Replacements in an antibody Fv against the leucine-responsive regulatory protein, one design at a time

The target is the leucine-responsive regulatory protein, a bacterial transcription regulator; the chain used here may be only one domain of it. The binder is an antibody Fv, and both chains are numbered sequentially as shown.

Target: MKLDRYDLKILDILSHDGRITKSKLAEAINLSVSPCWERVRRLEKAGVIQGYGARLDPSRVVKRTPVWVQIELGTHHAASFARFEKAVADTPEVTECVAVGGGVDYLVKFEADSIDAYQRTIDAWLMSDLGIERYFTYIVTKTVKRTTPPLSLHDDAS

Starting binder: VH: QVQLQQWGAGLLKPSETLSLTCAVYGVSVSSHTSYWIRQPPGKGLEWIGEIYHGGIAYYNPSLKSRVTISVDTSKNQFSLKLSSVTAADTAVYYCARKVTVISGWEGRRKFIWGQGTMVTVSS VL: DIQMTQSPSSLSASVGDRVTITCRASQSISDYLNWYQQKPGKAPKLLIYAANRLNSGVPSRFSGSGSGTDFTLTISSLQPEDFATYYCQQHYSSPLTFGQGTKLEIK

Predicted complex (target, then binder):
Amino acid sequence: MKLDRYDLKILDILSHDGRITKSKLAEAINLSVSPCWERVRRLEKAGVIQGYGARLDPSRVVKRTPVWVQIELGTHHAASFARFEKAVADTPEVTECVAVGGGVDYLVKFEADSIDAYQRTIDAWLMSDLGIERYFTYIVTKTVKRTTPPLSLHDDAS
Amino acid sequence: QVQLQQWGAGLLKPSETLSLTCAVYGVSVSSHTSYWIRQPPGKGLEWIGEIYHGGIAYYNPSLKSRVTISVDTSKNQFSLKLSSVTAADTAVYYCARKVTVISGWEGRRKFIWGQGTMVTVSS
Amino acid sequence: DIQMTQSPSSLSASVGDRVTITCRASQSISDYLNWYQQKPGKAPKLLIYAANRLNSGVPSRFSGSGSGTDFTLTISSLQPEDFATYYCQQHYSSPLTFGQGTKLEIK
């Protein structure tokens, strides 16, 4: 699907305000309501817009202990990466995992029920055949910023 | 505590196959990488190979055509076979593996070694 | 393959001396560096892992330093039982490689 500048502007606005009315969205991008709404439906049907959801503060809903962990694998074999990544995918309290360069293999974020729950998970990973050579645990004390990147960094929709 | 115990025949004739076994106590043989290392008399230490993740093995290129490392998870053991031996294969053979060390918020691995098996190939 | 160059190849020192052995990697190995002590007829004994971590049961006169390519094992006050050959070893990548060894003689 080819996106034009109106489509990109719609996506940028909806990524920050999914509750905007169709009339306000159309006004913001200088289209009438019908063509604006047709574009939104097309983006949804194409899967560019995968859905809508509330952005929650989990600390006001459930008690979670956020933890970041640095992971280094022992030898850097493709099979070791795949096995570790499967364990990550199978661990529900892991909410984020990125592969990185520069001496650490992964940064993994847990949203654990407690520090003890996190420690039981990391202990289980160490007893598994995951190839973890080294890890460092960082207990999150404050989330300073977490936002959606602006799509307006891409001016050219061609 | 994690311990390694190794065994196998120590006297071979040229062209025979060296076969050594290492038993792992205290942890699963599959929990981390297992290694074979050798040391010819009066010389330094030489990596023979290692076995990782469910039987994936890596071997010293100079030995690759003659060496096999395998794991028996039911017995919690790993083994070395080196075919077509010559006098140049005379050495003390060691099994080794990694074990977990935890200090505060950091976890790391360190090596532990078997007791060694002297293998002599008489010509 | 990562070459480990160890120096000196041998040295003589007196009881009480400070002894320094160096190990250089042909490329960066981060802190994936072990130091071993080996006495005749015995398996290598791990002294230092992770470049600077003292293994359990090893006397505090042993220490390690370095990261990247240049590593040092230090014995702060040499004892008669420290007569041995010392090896460095990297495990950053396969194959595992060892230094050629440093034979320490006490006189």

The site on the target combines a strand running from Glu133 to Ile139, helix residues such as Ser80, Arg83, Ile115, Gln119, Asp123 and Leu126, and loops around His77 and Asp129 to Ile132. It is mixed ground, with charged Glu72, Glu133 and Arg134 close to greasy Ile115, Phe136 and Ile139.

In the starting model, the CDR-H3 of VH lies along the strand, with Trp105 and Gly107 pairing backbone to backbone with the target's Thr137 and Tyr135. CDR-H2 covers His77 and Asp129, and VL adds Tyr32 near Glu72 and Glu133.

Nothing here is measured: the structures are modelled, and each effect comes from comparing how favorably a structure prediction model rates the interfaces. Whether any of these designs really binds is unknown. Each one is compared with the reference, meaning the best design so far.

1. The first design carries VH R108E. Arg108, in CDR-H3, packs against the target's Arg134 although both are positively charged. R108E is predicted to weaken binding, so the starting design stays the reference. Glu108 does form a salt bridge with Arg134, but Glu106 of VH loses its own, and His32 of VH loses its hydrogen bond to the backbone of Ile132. The new charge pair probably just takes over from the old one, with no net gain.

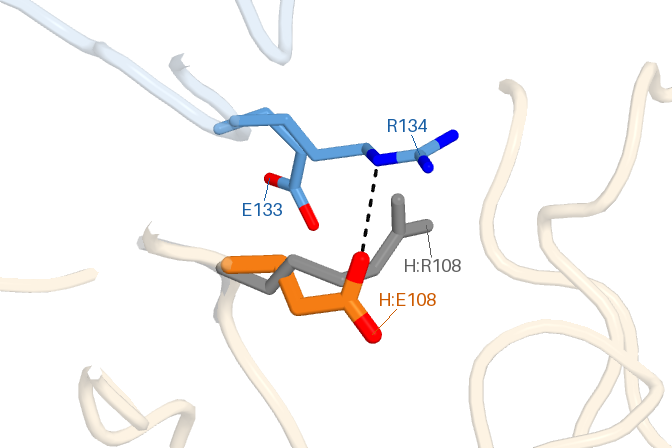
VH R108E, with the old side chain in gray, the new one in orange and the target's Glu133 and Arg134 in blue. In every panel, a dashed line is a polar contact in that particular model; a bond that most other predictions lack is treated as absent in the text.

2. The next design is VH G107E / VL Y92T. Gly107 sits mid-CDR-H3 and pairs through its backbone with the target's Tyr135; Tyr92, in CDR-L3, has no steady contact. For the G107E/Y92T variant, binding to the target probably deteriorates, and by a wide margin. The reference stands. The model offers no trustworthy placement for either new residue, so there are no new contacts to read. A bulky, charged side chain where glycine had none is a plausible culprit, though the two replacements are not separated.

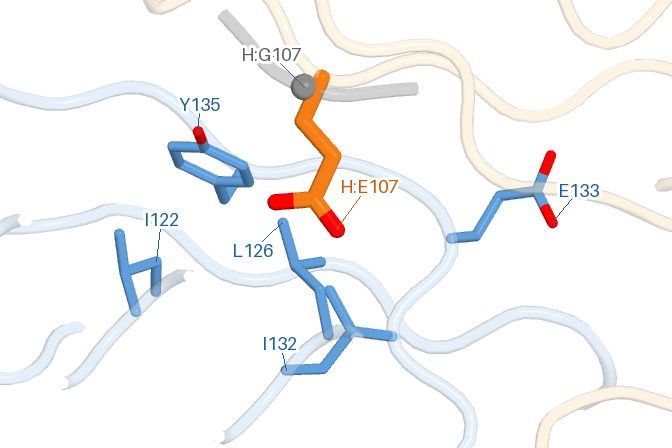
VH G107E laid onto the earlier design's pose, with the target's Ile122, Leu126, Ile132, Glu133 and Tyr135.

3. This design is VH E106S / VL Y92I. Glu106, in CDR-H3, holds a salt bridge with the target's Arg134 and packs on Phe136, while Tyr92 again touches nothing steadily. E106S/Y92I is likely, relative to the reference, beneficial for binding the target, and it becomes the new reference. Ser106 gives up the salt bridge, keeps the packing on Phe136 and hydrogen-bonds to the backbone of Thr137. Ile92 still makes no steady contact. A small polar residue may suit this stretch of strand better than a charged one, but the pair was only tested together.

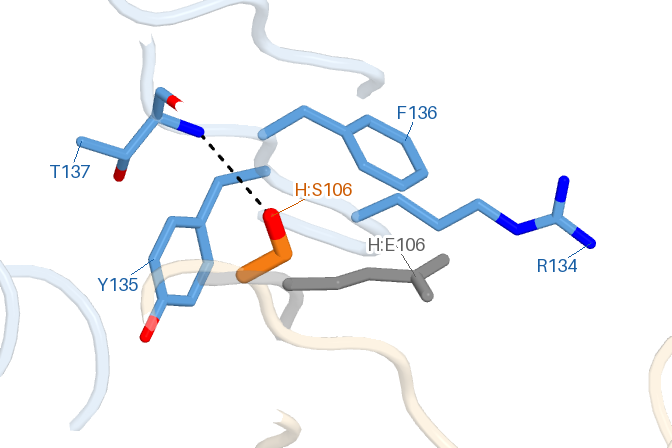
VH E106S beside the target's Arg134, Tyr135, Phe136 and Thr137.

4. Here the replacements are VH Y52G / VL D31N. Tyr52, in CDR-H2, has only light contact with the target's Thr75, His77 and Asp129. Asp31, in CDR-L1, forms a salt bridge with Arg134. Y52G/D31N is predicted to weaken binding severely, and the reference is kept. Neither new residue is placed with any confidence. Asparagine carries no charge to pair with Arg134, which may account for part of the drop; glycine at 52 also removes a whole aromatic side chain, and the shares can't be told apart.

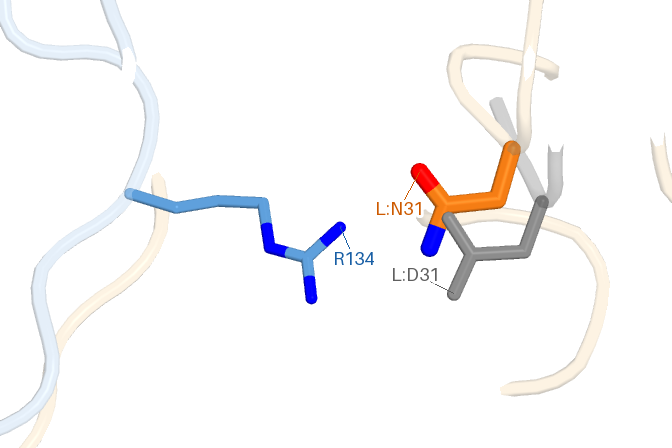
VL D31N facing the target's Arg134.

5. Position 52 comes up again in VH Y52S / VL H91R. Tyr52 is the same lightly touching CDR-H2 residue, and His91, in CDR-L3, only grazes the target's Glu133. For the Y52S/H91R variant, binding probably deteriorates, again by a lot, so the reference does not change. The model has no dependable position for Ser52 or Arg91. Serine, like glycine, lacks the bulk and aromatic ring of tyrosine, which may matter here, but the accompanying H91R leaves that unproven.

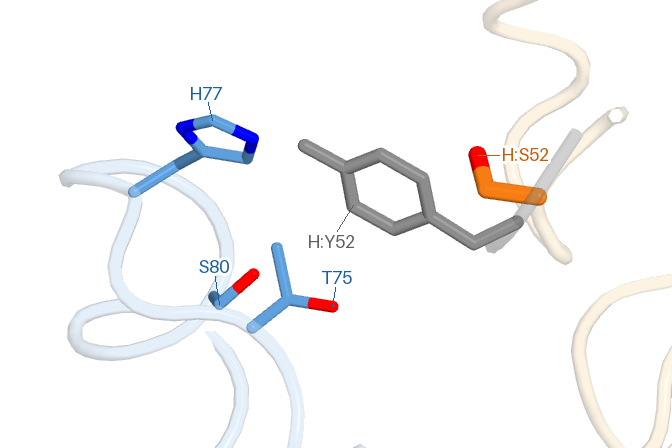
VH Y52S near the target's Thr75, His77 and Ser80.

6. This design is VH Y58F / VH I102M. Tyr58, in CDR-H2, hydrogen-bonds to the target's His77 and packs on it; Ile102, in CDR-H3, makes slight contact with Tyr135. Y58F/I102M is likely, relative to the reference, neutral for binding the target, and the reference is retained. Phe58 loses the hydrogen bond but still packs on His77, while Met102 now packs on Tyr135. The retained aromatic ring probably preserves most of what position 58 offers, although a small loss there could be hidden by a small gain at 102.

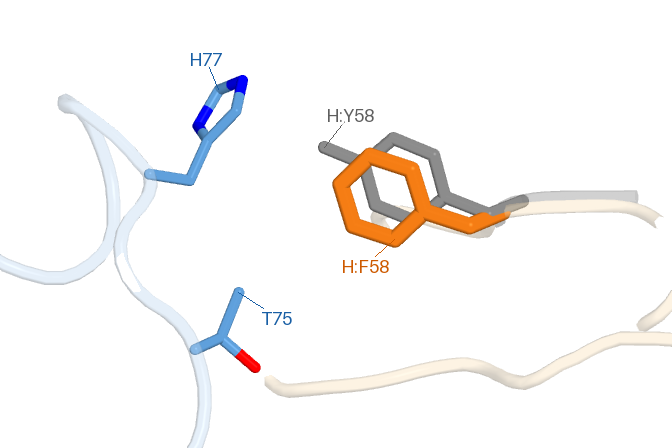
VH Y58F against the target's Thr75 and His77.

7. A single replacement follows, VH I102K, at the CDR-H3 position that has only slight contact with the target's Tyr135. I102K is predicted to improve binding, and it is carried forward as the new reference. Lys102 forms a salt bridge with the target's Asp123. The likely reason is simple charge complementarity: a positive side chain meets an acidic residue that isoleucine could not engage.

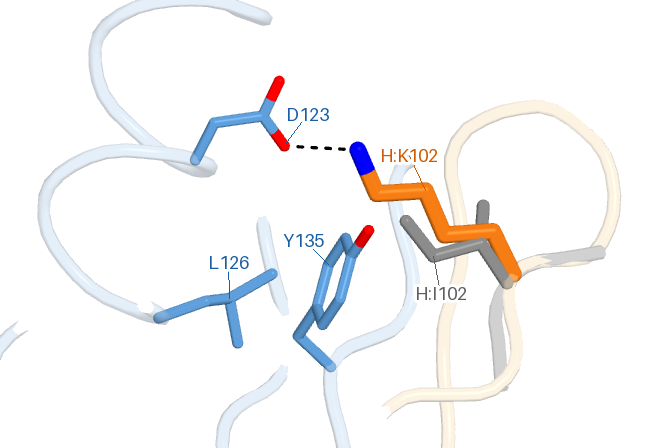
VH I102K with the target's Asp123, Leu126 and Tyr135.

8. Two basic CDR-H3 residues change in VH K98M / VH R108K. Lys98 packs on the target's Glu133 and forms a salt bridge with it, and Arg108 packs on Arg134 and Phe136. For the K98M/R108K variant, binding probably deteriorates strongly, and the reference remains in place. The model does not settle on a position for either new side chain. Methionine cannot answer the charge of Glu133, whereas R108K keeps its positive charge, so K98M is the likelier source of the loss, without being isolated.

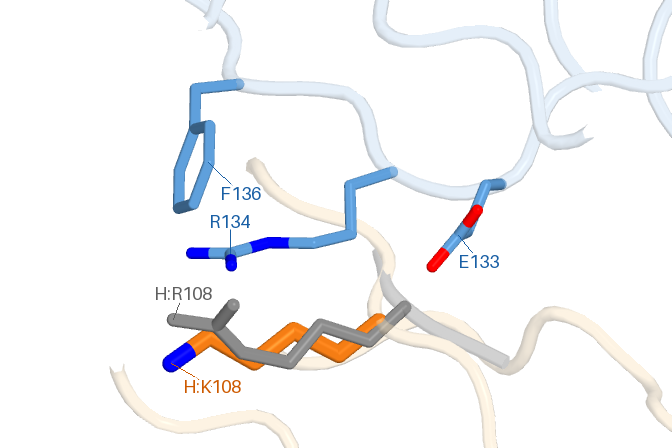
VH R108K with the target's Glu133, Arg134 and Phe136.

9. The neighbors in VH G107S / VH R109L both sit in the strand-facing part of CDR-H3. Gly107 pairs backbone to backbone with the target's Tyr135. Arg109 does the same with Glu133, packs on it, and reaches the backbone of Ile132 with its side chain. G107S/R109L is likely, relative to the reference, strongly detrimental to binding the target; the reference holds. No reliable contacts can be read for the new residues. Leucine has neither the charge to suit Glu133 nor a polar group for the Ile132 backbone, a probable part of the problem.

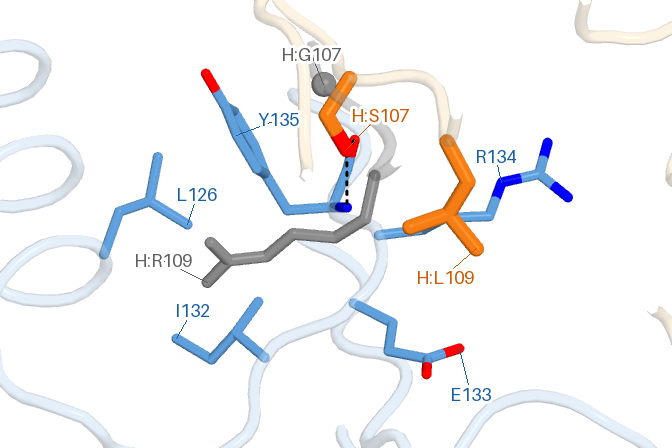
VH G107S and R109L with the target's Leu126, Ile132, Glu133, Arg134 and Tyr135.

10. Position 109 is replaced again in VH R109W / VL Y32F. Arg109 has the contacts just described, and Tyr32, in CDR-L1, hydrogen-bonds to the target's Glu72 and packs on Glu133 and Arg134. R109W/Y32F is predicted to weaken binding by a large amount, so the reference stays. Neither aromatic newcomer is confidently placed. Tryptophan, like leucine, lacks arginine's positive charge beside Glu133, and phenylalanine lacks the hydroxyl that tyrosine offers Glu72; either loss could contribute.

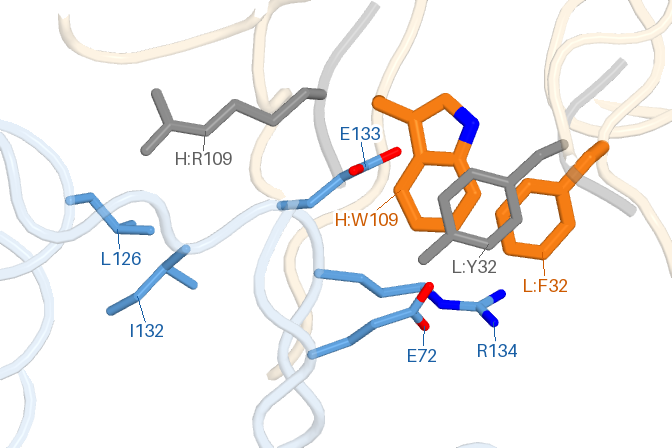
VH R109W and VL Y32F with the target's Glu72, Leu126, Ile132, Glu133 and Arg134.

11. This design is VH Y58V / VL Y32D. Tyr58 hydrogen-bonds to and packs on the target's His77, and Tyr32 touches Glu72, Glu133 and Arg134 as before. For the Y58V/Y32D variant, binding probably deteriorates markedly, and the reference is unchanged. Val58 finds no steady contact, Asp32 forms a salt bridge with Arg134, and the whole pose shifts. Both positions lose an aromatic ring, and Asp32 puts a negative charge near Glu72 and Glu133, which may outweigh the new salt bridge.

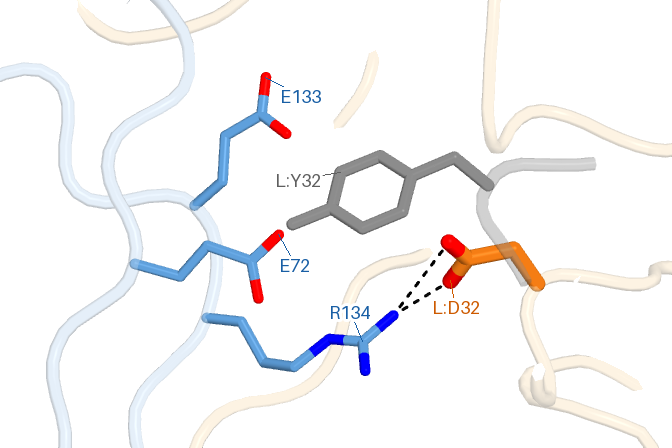
VL Y32D among the target's Glu72, Glu133 and Arg134.

12. VH W105L stands alone. Trp105, in CDR-H3, packs on the target's Ile115, Gln119, Thr137 and Ile139, and its backbone hydrogen-bonds to Thr137. W105L is likely, relative to the reference, beneficial for binding the target, and it becomes the new reference. Leu105 keeps every one of those contacts, so the contacts themselves don't explain the gain. Perhaps the smaller greasy side chain simply fits the pocket with less crowding.

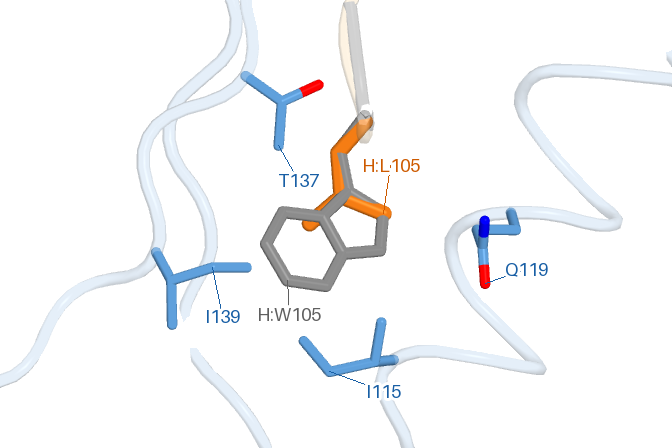
VH W105L over the target's Ile115, Gln119, Thr137 and Ile139.

13. VL D31E keeps the negative charge at the CDR-L1 position that forms a salt bridge with the target's Arg134. D31E is predicted to weaken binding, and the reference is not replaced. Glu31 still forms the salt bridge, but Arg108 of VH no longer packs on Phe136, nor Tyr32 of VL on Arg134. The longer side chain probably disturbs its neighbors around Arg134.

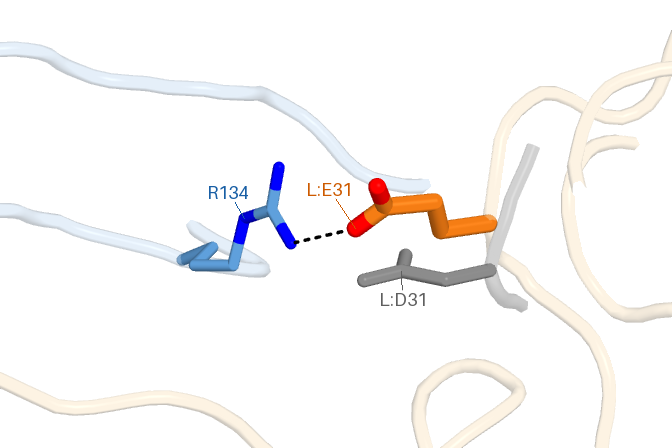
VL D31E and the target's Arg134.

14. VL S30R changes a CDR-L1 residue with no steady contact to the target. For the S30R variant, binding probably persists unchanged, so the reference is kept. Arg30 gains a salt bridge with the target's Glu72, packs on Gly103 and hydrogen-bonds to that glycine's backbone. Those contacts look favorable without any predicted benefit; holding a long, flexible side chain in place may cost about as much as it earns.

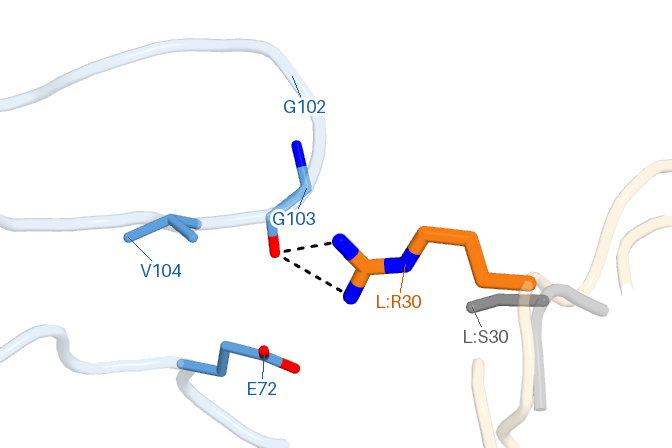
VL S30R with the target's Glu72, Gly102, Gly103 and Val104.

15. This design is VH H53R / VH G107L. His53, in CDR-H2, hydrogen-bonds to the target's Ser80 and packs on Ser80, Arg83 and Asp129, while Gly107 keeps its backbone pairing with Tyr135. H53R/G107L is likely, relative to the reference, highly detrimental to binding the target, and the reference survives. Arg53 forms a salt bridge with Asp129 and reaches the backbone of Met127, but leaves Ser80 and Arg83. Leu107 keeps the backbone pairing and packs on Leu126 and Tyr135. The added contacts don't explain the drop; added bulk at either position may be poorly tolerated.

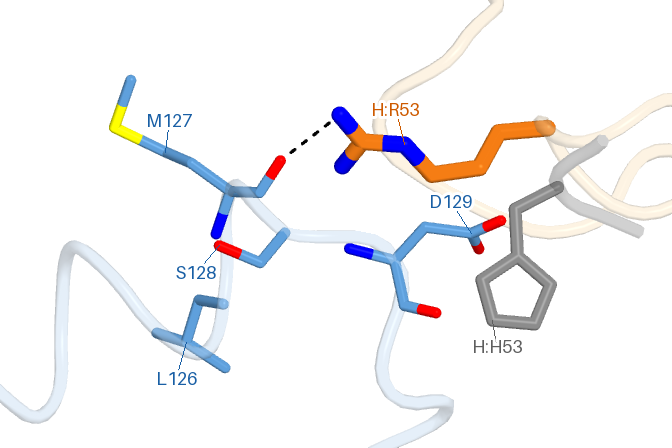
VH H53R, the old binder laid onto the new pose, with the target's Leu126, Met127, Ser128 and Asp129.

16. VH H53L tests position 53 by itself, starting from the same histidine contacts with the target's Ser80, Arg83 and Asp129. H53L is predicted to have no effect on binding, so the reference is not displaced. Leu53 loses the hydrogen bond to Ser80 and the packing on Arg83, keeps its packing on Ser80 and Asp129, and adds Gly131. The new packing probably makes up for the lost polar contact.

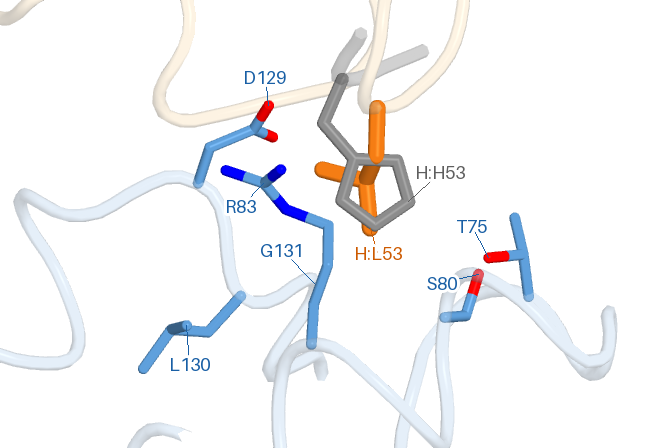
VH H53L with the target's Thr75, Ser80, Arg83, Asp129, Leu130 and Gly131.

The best design overall is therefore the one reached with W105L. It differs from the start by VH I102K, W105L and E106S and VL Y92I, and is predicted to bind far better than the start, with moderate confidence in the modelled interface.

Final binder: VH: QVQLQQWGAGLLKPSETLSLTCAVYGVSVSSHTSYWIRQPPGKGLEWIGEIYHGGIAYYNPSLKSRVTISVDTSKNQFSLKLSSVTAADTAVYYCARKVTVKSGLSGRRKFIWGQGTMVTVSS VL: DIQMTQSPSSLSASVGDRVTITCRASQSISDYLNWYQQKPGKAPKLLIYAANRLNSGVPSRFSGSGSGTDFTLTISSLQPEDFATYYCQQHISSPLTFGQGTKLEIK

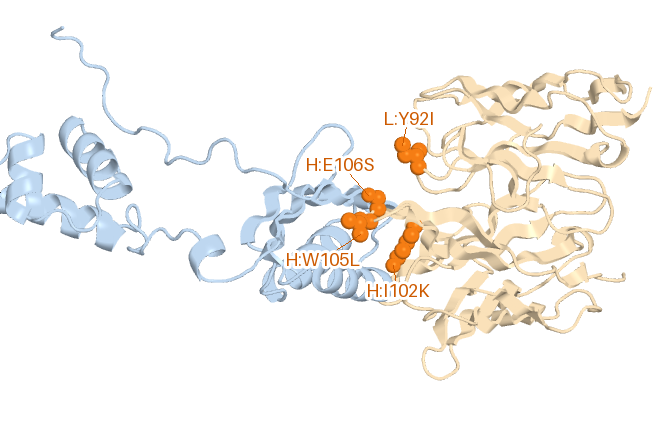
The whole final complex, with the target in pale blue, the binder in pale orange and the side chains that differ from the start as orange spheres.

What does this target want from a binder? The predictions favor a CDR-H3 that follows the Glu133 to Ile139 strand and matches it residue by residue. Position 102 of VH favors lysine, facing Asp123. Position 105 favors a greasy side chain of moderate size, leucine over tryptophan, against Ile115 and Ile139. Position 106 seems to accept a small polar serine better than glutamate, though that came with Y92I. Position 107 is best left as glycine: glutamate, serine and leucine all appear in much weaker designs, each alongside another change. Arginine at 109 and lysine at 98 look worth keeping near Glu133, with the same caveat. Arginine at 108 is preferred to glutamate, despite facing Arg134.

Around the edges, VL position 31 wants aspartate specifically, since even glutamate costs something. Tyrosine looks safest at VL 32 and VH 52, while VH 58 seems to need an aromatic ring more than a hydroxyl. VH 53 tolerates histidine or leucine. The broader caution is that an extra salt bridge is no guarantee: it accompanies a predicted gain at VH 102, no change at VL 30 and a loss at VH 108. What to avoid is bulk at glycine 107, lost positive charge beside Glu133, and new charges that disturb contacts already in place.